Nanobody variants against a Streptomyces helix-hairpin-helix domain-containing protein

A glutamate stands on a helix in the middle of this site, with arginines on one side and a hydrophobic patch on the other. It belongs to the target, a helix-hairpin-helix domain-containing protein from Streptomyces, and the binder is a 120-residue nanobody. All structures and outcomes here are computed predictions, and none is a laboratory measurement.

Target sequence: MPTPTAEELLASVSGLSPNQAQQIADHIDQCRDLLTAGTGMDTVQQHLKDQGVPIIRAILITTRLIGDHPSKLRAAREIVECSPARTPDTAPSRPKHPAP

Starting nanobody: QVQLQESGGGLVQPGGSLRLSCAASGFTFSDYAMYWVRQAPEKGLEWVSTILSDGSITLYKDSVKGRFTVSRDNAKNTLYLQMNSLKPEDAAQYYCAARDIDPDDFGEYRGQGTQVTVSS

Folding the sequences together gives this model.
Amino acid sequence: MPTPTAEELLASVSGLSPNQAQQIADHIDQCRDLLTAGTGMDTVQQHLKDQGVPIIRAILITTRLIGDHPSKLRAAREIVECSPARTPDTAPSRPKHPAP
Amino acid sequence: QVQLQESGGGLVQPGGSLRLSCAASGFTFSDYAMYWVRQAPEKGLEWVSTILSDGSITLYKDSVKGRFTVSRDNAKNTLYLQMNSLKPEDAAQYYCAARDIDPDDFGEYRGQGTQVTVSS
């Protein structure tokens, strides 16, 4: 049986199969759990990238994370596309190669 | 002719505060998400904070959350970063940056930076 999040997606987003809706719902629920635990949105976007979620899908997921917003789609696009996870010049400053 | 000019850096003691400004010209400021990045010695660029083009949502790196506040004044084409409770690890060259999400032009603009030094 689809979860409540997957049922909402099937009702509101045309063209999703039940399997696609459940996969997206699982990501939404994981990201909501991360945010509730105090994880920043920058880390959530890195999590989605690391799992191979493409930009278009990450935007859909993010619309469900930011709540009601007059320009929800644009806001989600700005969050995803300007995320350090997806902007090479602002990638996290994790260490370079170990010293030679 | 795009220009981003950072200012407001300086030397402060741990626990001190600074307010950085970034004056923008040469583009429609209100069309761009803006963000702050910083670079410390021996490190690459590190994302600090983002503010959406309309100012509605602000995002912060976890280590600065609660201490830094990003804001913008679209009427003055200016981005701000209020930095409170500064720590030695916050010392860096701070840059403001702009990125358009237009699929035909993913250009990114970045200023020359302003130095923040935190020493006891």

Numbering is sequential along each chain and follows no antibody scheme. In the starting design, that glutamate, target E78, is hydrogen-bonded by binder S53. The neighboring CDR2 residues L52, I57 and L59 cover the patch around target I79, CDR3 lies against target R77, E81 and C82, and framework W47 rests on target D42 and P84.

Trial 1 combines S53E and D54N in CDR2 with F106Y in CDR3. S53 bonds to target E78, D54 grazes target H69, and F106 has no regular partner. Binding drops sharply, per the model, and no reliable pose emerges. A glutamate facing target E78 would plausibly be repelled, but the changes cannot be separated here.

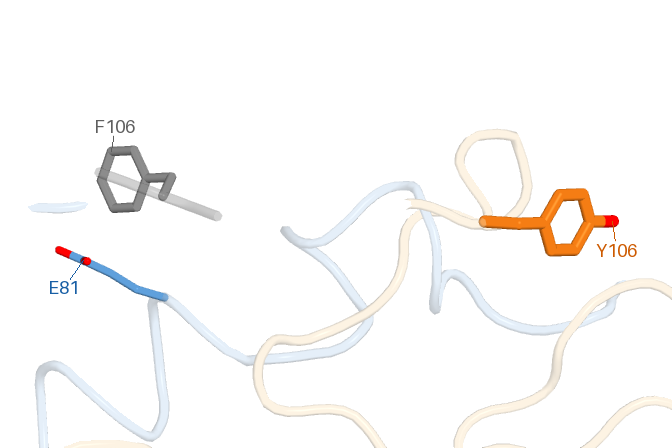
F106Y is laid onto the earlier pose near target E81, with the old side chain gray, the new one orange and the target blue. Here and below, any dashes link polar atoms that lie close in one sampled model; the description keeps to bonds found in a majority of the models.

Trial 2 makes D54R alone, at the CDR2 position that skims target H69. With this change, engagement with the target is predicted to be badly impaired. The nanobody has no convincing placement. So faint a contact does not explain the loss, and the aspartate may matter more to the loop's own shape.

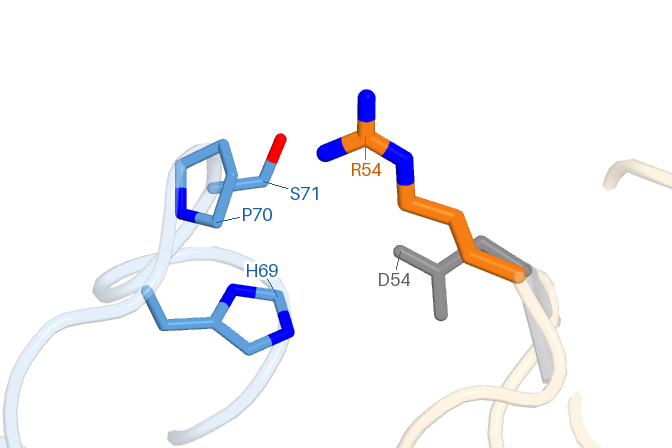
D54R is overlaid on the earlier pose beside target H69, P70 and S71.

Trial 3 changes CDR2 with L52W, S53G and L59M. L52 lies on target A75, E78 and I79, S53 bonds to target E78, and L59 covers target M41 and I79. Introducing the set greatly decreases predicted affinity and leaves the pose unresolved. Tryptophan may be too bulky against the helix, and glycine gives up the serine hydroxyl, though neither is tested alone.

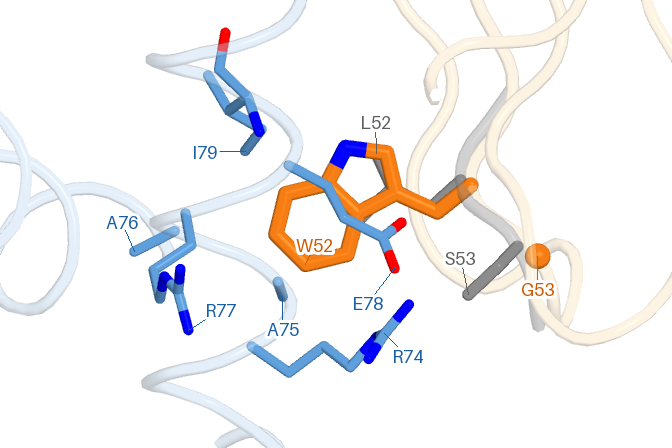
L52W and S53G are placed on the earlier pose against target residues R74 through I79.

Trial 4 makes D54Q, again replacing the aspartate at the edge of target H69. This probably impairs binding severely, and the model settles on no arrangement. Since a neutral amide fares as poorly as arginine, added positive charge cannot be the whole explanation. Aspartate often stabilizes tight turns by bonding to nearby backbone, which may be its role here.

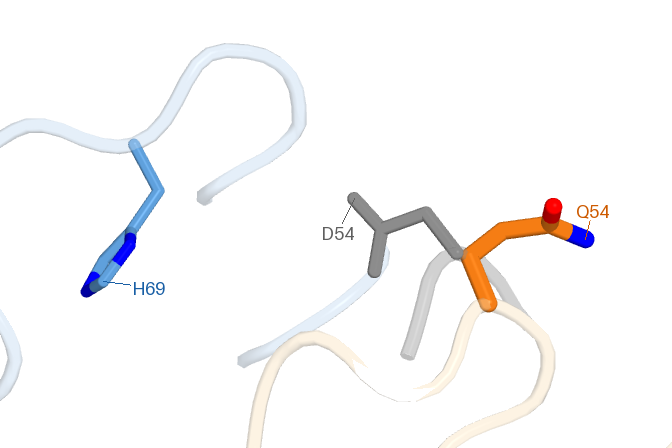
D54Q is shown with target H69.

Trial 5 makes D100N in CDR3, where the aspartate has no lasting contact with the target. In the modelled complex, this variant binds far more favorably than the starting design. N100 hydrogen-bonds to target R74. That bond may help, as may removing a charge from a loop crowded with acidic residues while keeping the side chain's size. D100N is carried forward in the best design so far.

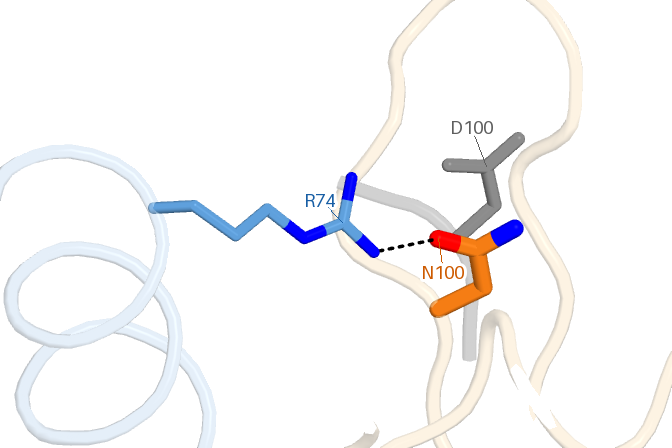
D100N is shown with target R74.

Trial 6 makes D31N in CDR1, where the old residue has a backbone hydrogen bond with target R74. The change is predicted to be about neutral for affinity and is not kept. N31 retains the bond, although binder Y35 loses its contact with target T90. A backbone interaction plausibly cares little whether the side chain is an acid or an amide.

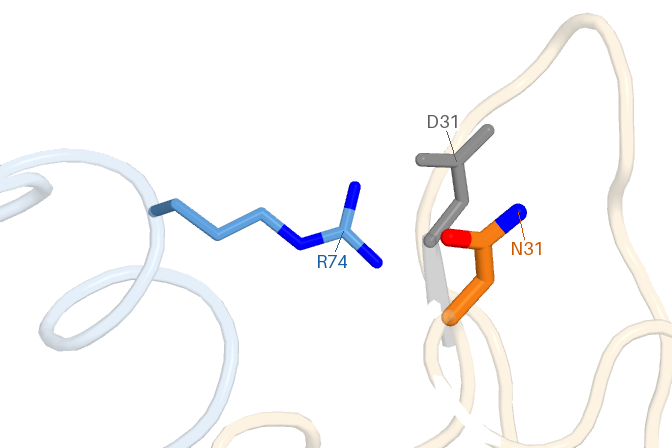
D31N appears beside target R74.

Trial 7 makes I57V, shortening a CDR2 side chain that sits against target I66, H69 and I79. Modelled binding falls steeply relative to the best design so far. V57 only brushes target I79, binder L59 loses that same residue, and binder Y35 leaves target T90. The extra carbon of isoleucine seems necessary to fill the hydrophobic patch and keep its neighbors seated.

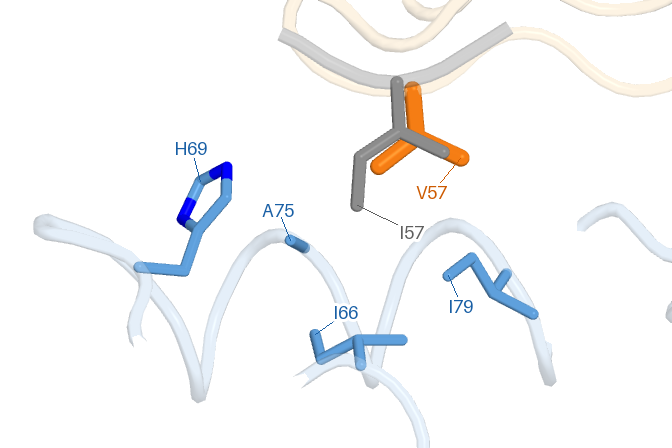
I57V is shown among target I66, H69, A75 and I79.

Trial 8 joins Y35S in CDR1 to R99H and N100R in CDR3. Y35 touches target T90, R99 bonds to the backbone of target E81 and lies along C82 and T87, and N100 bonds to target R74. If the binder takes on all three, its engagement is expected to be much impaired. H99 keeps only target C82, S35 and R100 find no stable partners, and binder I101 stops packing against target R77. Contacts thin out at every changed position, so the blame cannot be assigned.

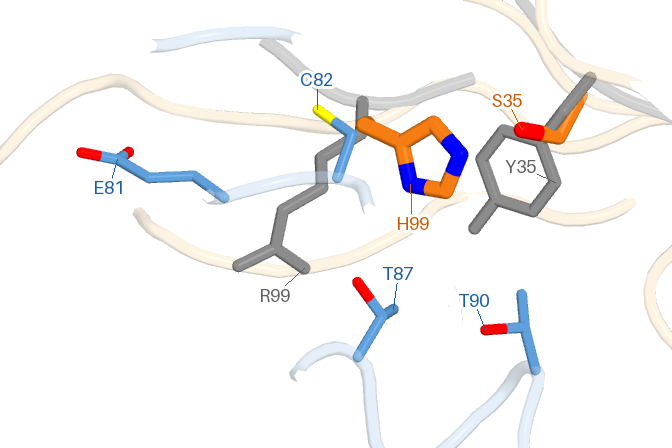
R99H and Y35S are shown with target E81, C82, T87 and T90.

Trial 9 makes R99I alone, replacing the arginine that reaches target E81, C82 and T87. The substitution greatly lowers computed affinity, and no dependable pose remains. A short, branched hydrocarbon cannot donate a side-chain hydrogen bond, and it may suit this acidic neighborhood less well than a long, basic residue.

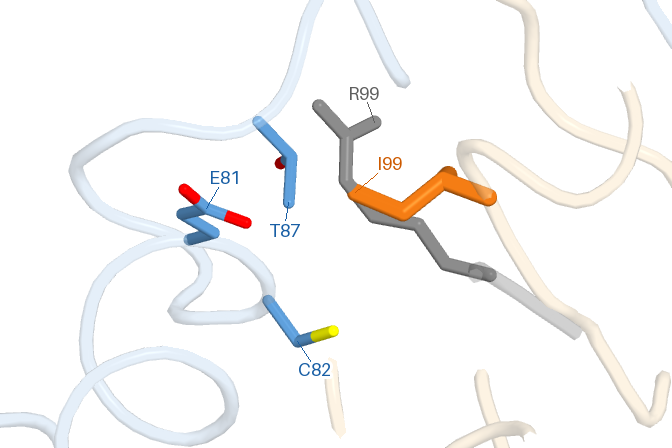
R99I is shown with target E81, C82 and T87.

Trial 10 makes D102Q at a CDR3 position with no consistent target contact. The prediction is that this impairs binding. Q102 also stays free of the target, while target T90 trades its contact with binder Y35 for one with framework L45. The contacts offer no direct explanation, though an effect on loop shape is possible.

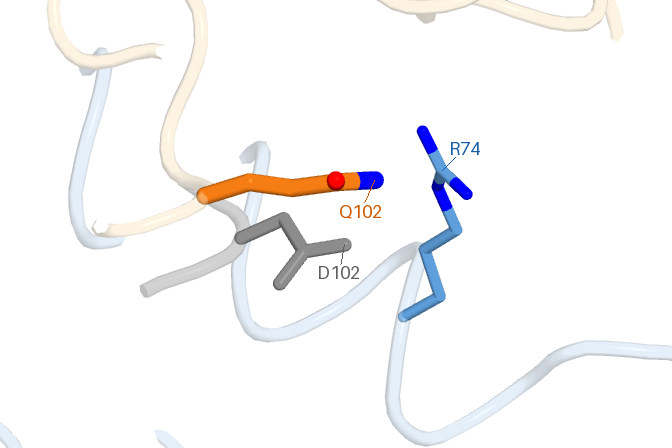
D102Q appears with target R74.

Trial 11 combines L59Y in CDR2 with D104S and G107R in CDR3. L59 covers target M41 and I79, while the other two make no steady contact. In the computed complex, the variant binds less favorably than the best design so far. Y59 touches target M41 and D42 but not I79, and R107 grazes target H97. Binder D31 and S53 gain polar links to target R74, while binder I101 loses packing on target R77 and E81. The lost packing may outweigh those gains, but no single change is isolated.

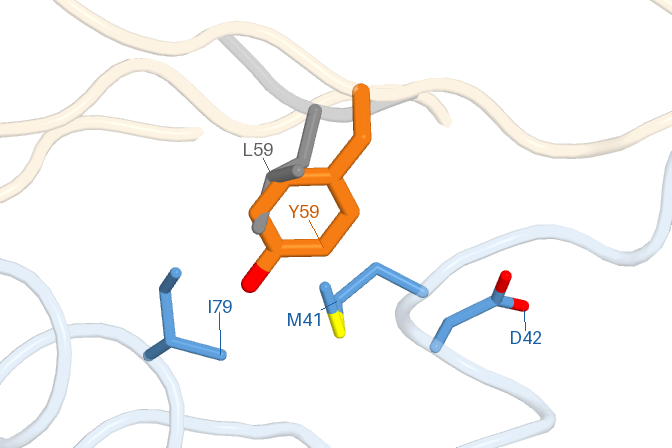
L59Y is shown with target M41, D42 and I79.

Trial 12 makes Y35G, L52A and D102Y, one in each CDR. Y35 rests on target T90, L52 lies on target A75, E78 and I79, and D102 has no fixed partner. The set is predicted to be strongly affinity-reducing, with no trustworthy pose. Trimming two large side chains probably removes useful packing, and replacing D102 was already unfavorable in trial 10.

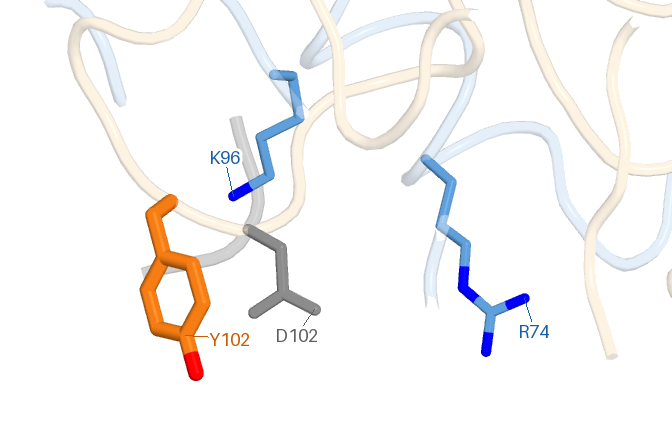
D102Y is shown with target R74 and K96.

Trial 13 brings together D54Y in CDR2 and D102Q and E108L in CDR3. D54 lightly meets target H69, and the other two have no persistent contact in the best design so far. Binding drops heavily, per the model, which cannot place the nanobody with confidence. This agrees with the earlier single changes at positions 54 and 102 and says little about E108L.

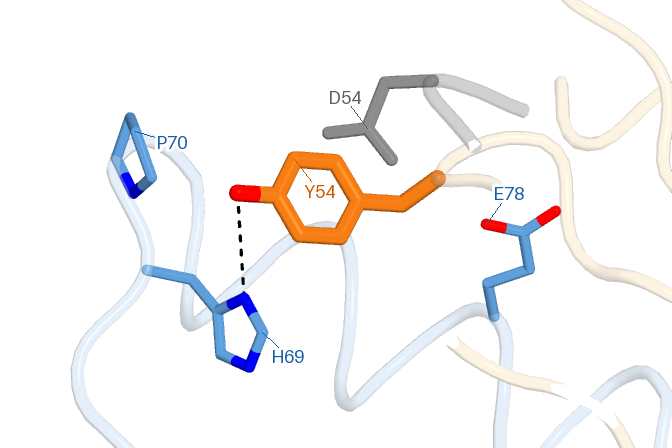
D54Y is shown with target H69, P70 and E78.

Trial 14 makes Y35R in CDR1 with R99K and I101V in CDR3. Y35 touches target T90, R99 reaches target E81, C82 and T87, and I101 lies across target R74, R77, E78 and E81. With these changes, engagement is predicted to be enhanced. The pose shifts, and R35 meets target T87 and forms a salt bridge with target D89. K99 keeps target C82, and V101 keeps target R77 and E78. Binder A33 now touches target E78, and framework R110 gains a backbone hydrogen bond with target S93. A better hold on the target's loop may offset the smaller CDR3 footprint, though the credit belongs to the set. All three changes join D100N in the best design so far.

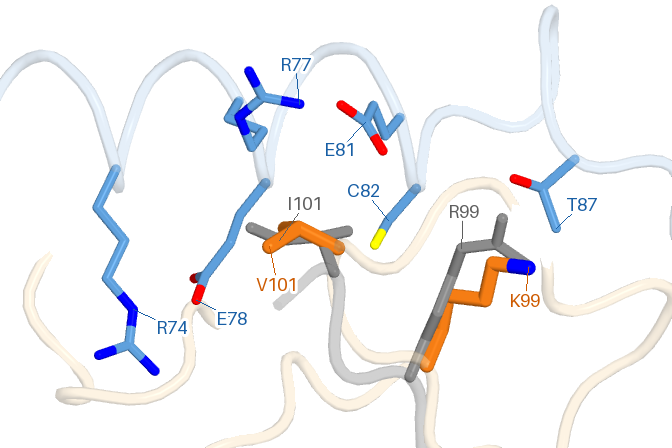
I101V and R99K are shown with target R74, R77, E78, E81, C82 and T87.

Trial 15 makes A33M, D54H and N100I across the three CDRs. A33 sits against target E78, D54 skims target H69, and N100 has no regular contact in the shifted pose. Introducing them sharply decreases expected affinity, and no clear binding mode is found. Methionine may crowd the helix, but the loss of D54 or N100 could also be responsible.

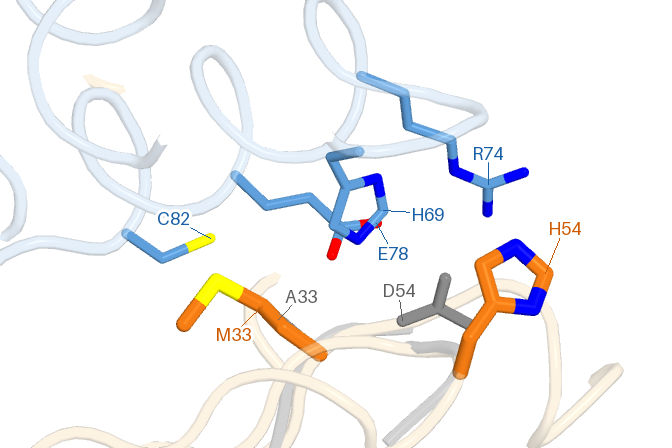
A33M and D54H are laid onto the earlier pose near target H69, R74, E78 and C82.

Trial 16 combines D31N, L59Y and K99R. D31 now has both a backbone bond and a salt bridge with target R74, L59 covers target M41 and I79, and K99 touches target C82. Together the changes probably impair binding greatly, according to the model. The pose moves again, N31 scarcely reaches target R74, and binder R110 loses its bonds to target A91 and S93. Y59 lies on target M41 and D42 and bonds to the backbone of I79, while R99 stays on target C82. D31N was neutral earlier but may cost more with a salt bridge to lose, although it is not isolated here.

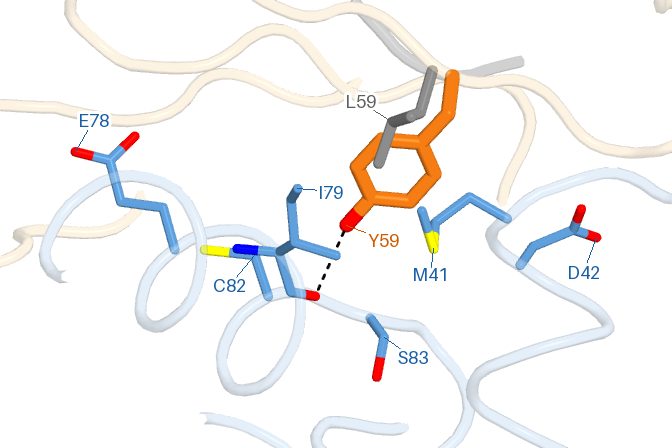
L59Y is shown with target M41, D42, I79 and nearby residues.

Trial 17 makes S30W in CDR1 with K99D and V101N in CDR3. S30 brushes target R74, K99 touches target C82, and V101 rests on target R77 and E78. The modelled variant binds far less favorably than the best design so far and has no settled pose. An aspartate near target E78 and E81 may be repelled, and asparagine may pack less well than valine, but the tryptophan could contribute too.

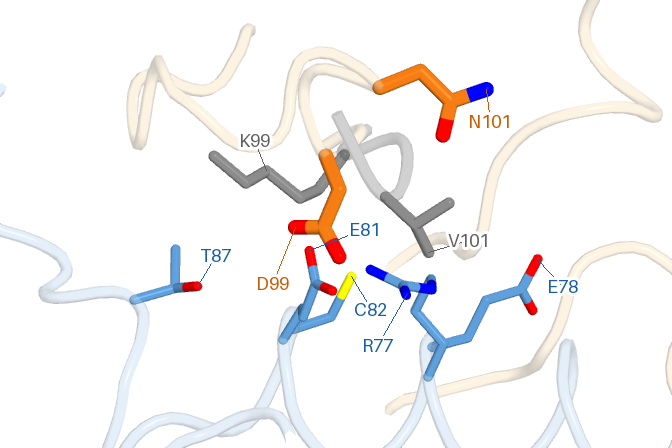
K99D and V101N are overlaid on the earlier pose with target R77, E78, E81, C82 and T87.

The best design overall comes from trial 14 and carries Y35R, R99K, D100N and I101V. Its predicted binding is far better than that of the start, with moderate confidence in the modelled interface.

Final sequence: QVQLQESGGGLVQPGGSLRLSCAASGFTFSDYAMRWVRQAPEKGLEWVSTILSDGSITLYKDSVKGRFTVSRDNAKNTLYLQMNSLKPEDAAQYYCAAKNVDPDDFGEYRGQGTQVTVSS

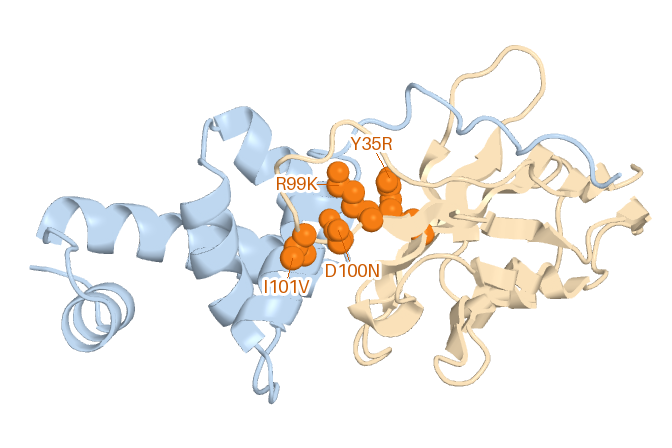
The whole final complex is shown with the target pale blue, the binder pale orange and the side chains that differ from the start as orange spheres.

The predictions favor a binder that covers the patch formed by target M41, I66, A75 and I79 with aliphatic side chains from CDR2. The evidence is clearest for isoleucine at binder position 57, where even valine falls well short. L52, L59 and the S53 that bonds to target E78 are also worth keeping, though they are changed only in combinations. Binder D54 and D102 are favored despite having little or no contact with the target.

In CDR3, the predictions favor a long, basic residue at 99, asparagine over aspartate at 100, and a branched hydrophobic residue at 101 against target R77 and E78. Around this core, the best design pairs opposite charges, with binder D31 on target R74 and binder R35 and R110 on target D89. The models argue against shortening I57, putting isoleucine at 99, or treating D54 and D102 as free positions. Less directly, they also disfavor tyrosine at 59, large size changes at 52, and acidic residues at 53 or 99, near the target's glutamates.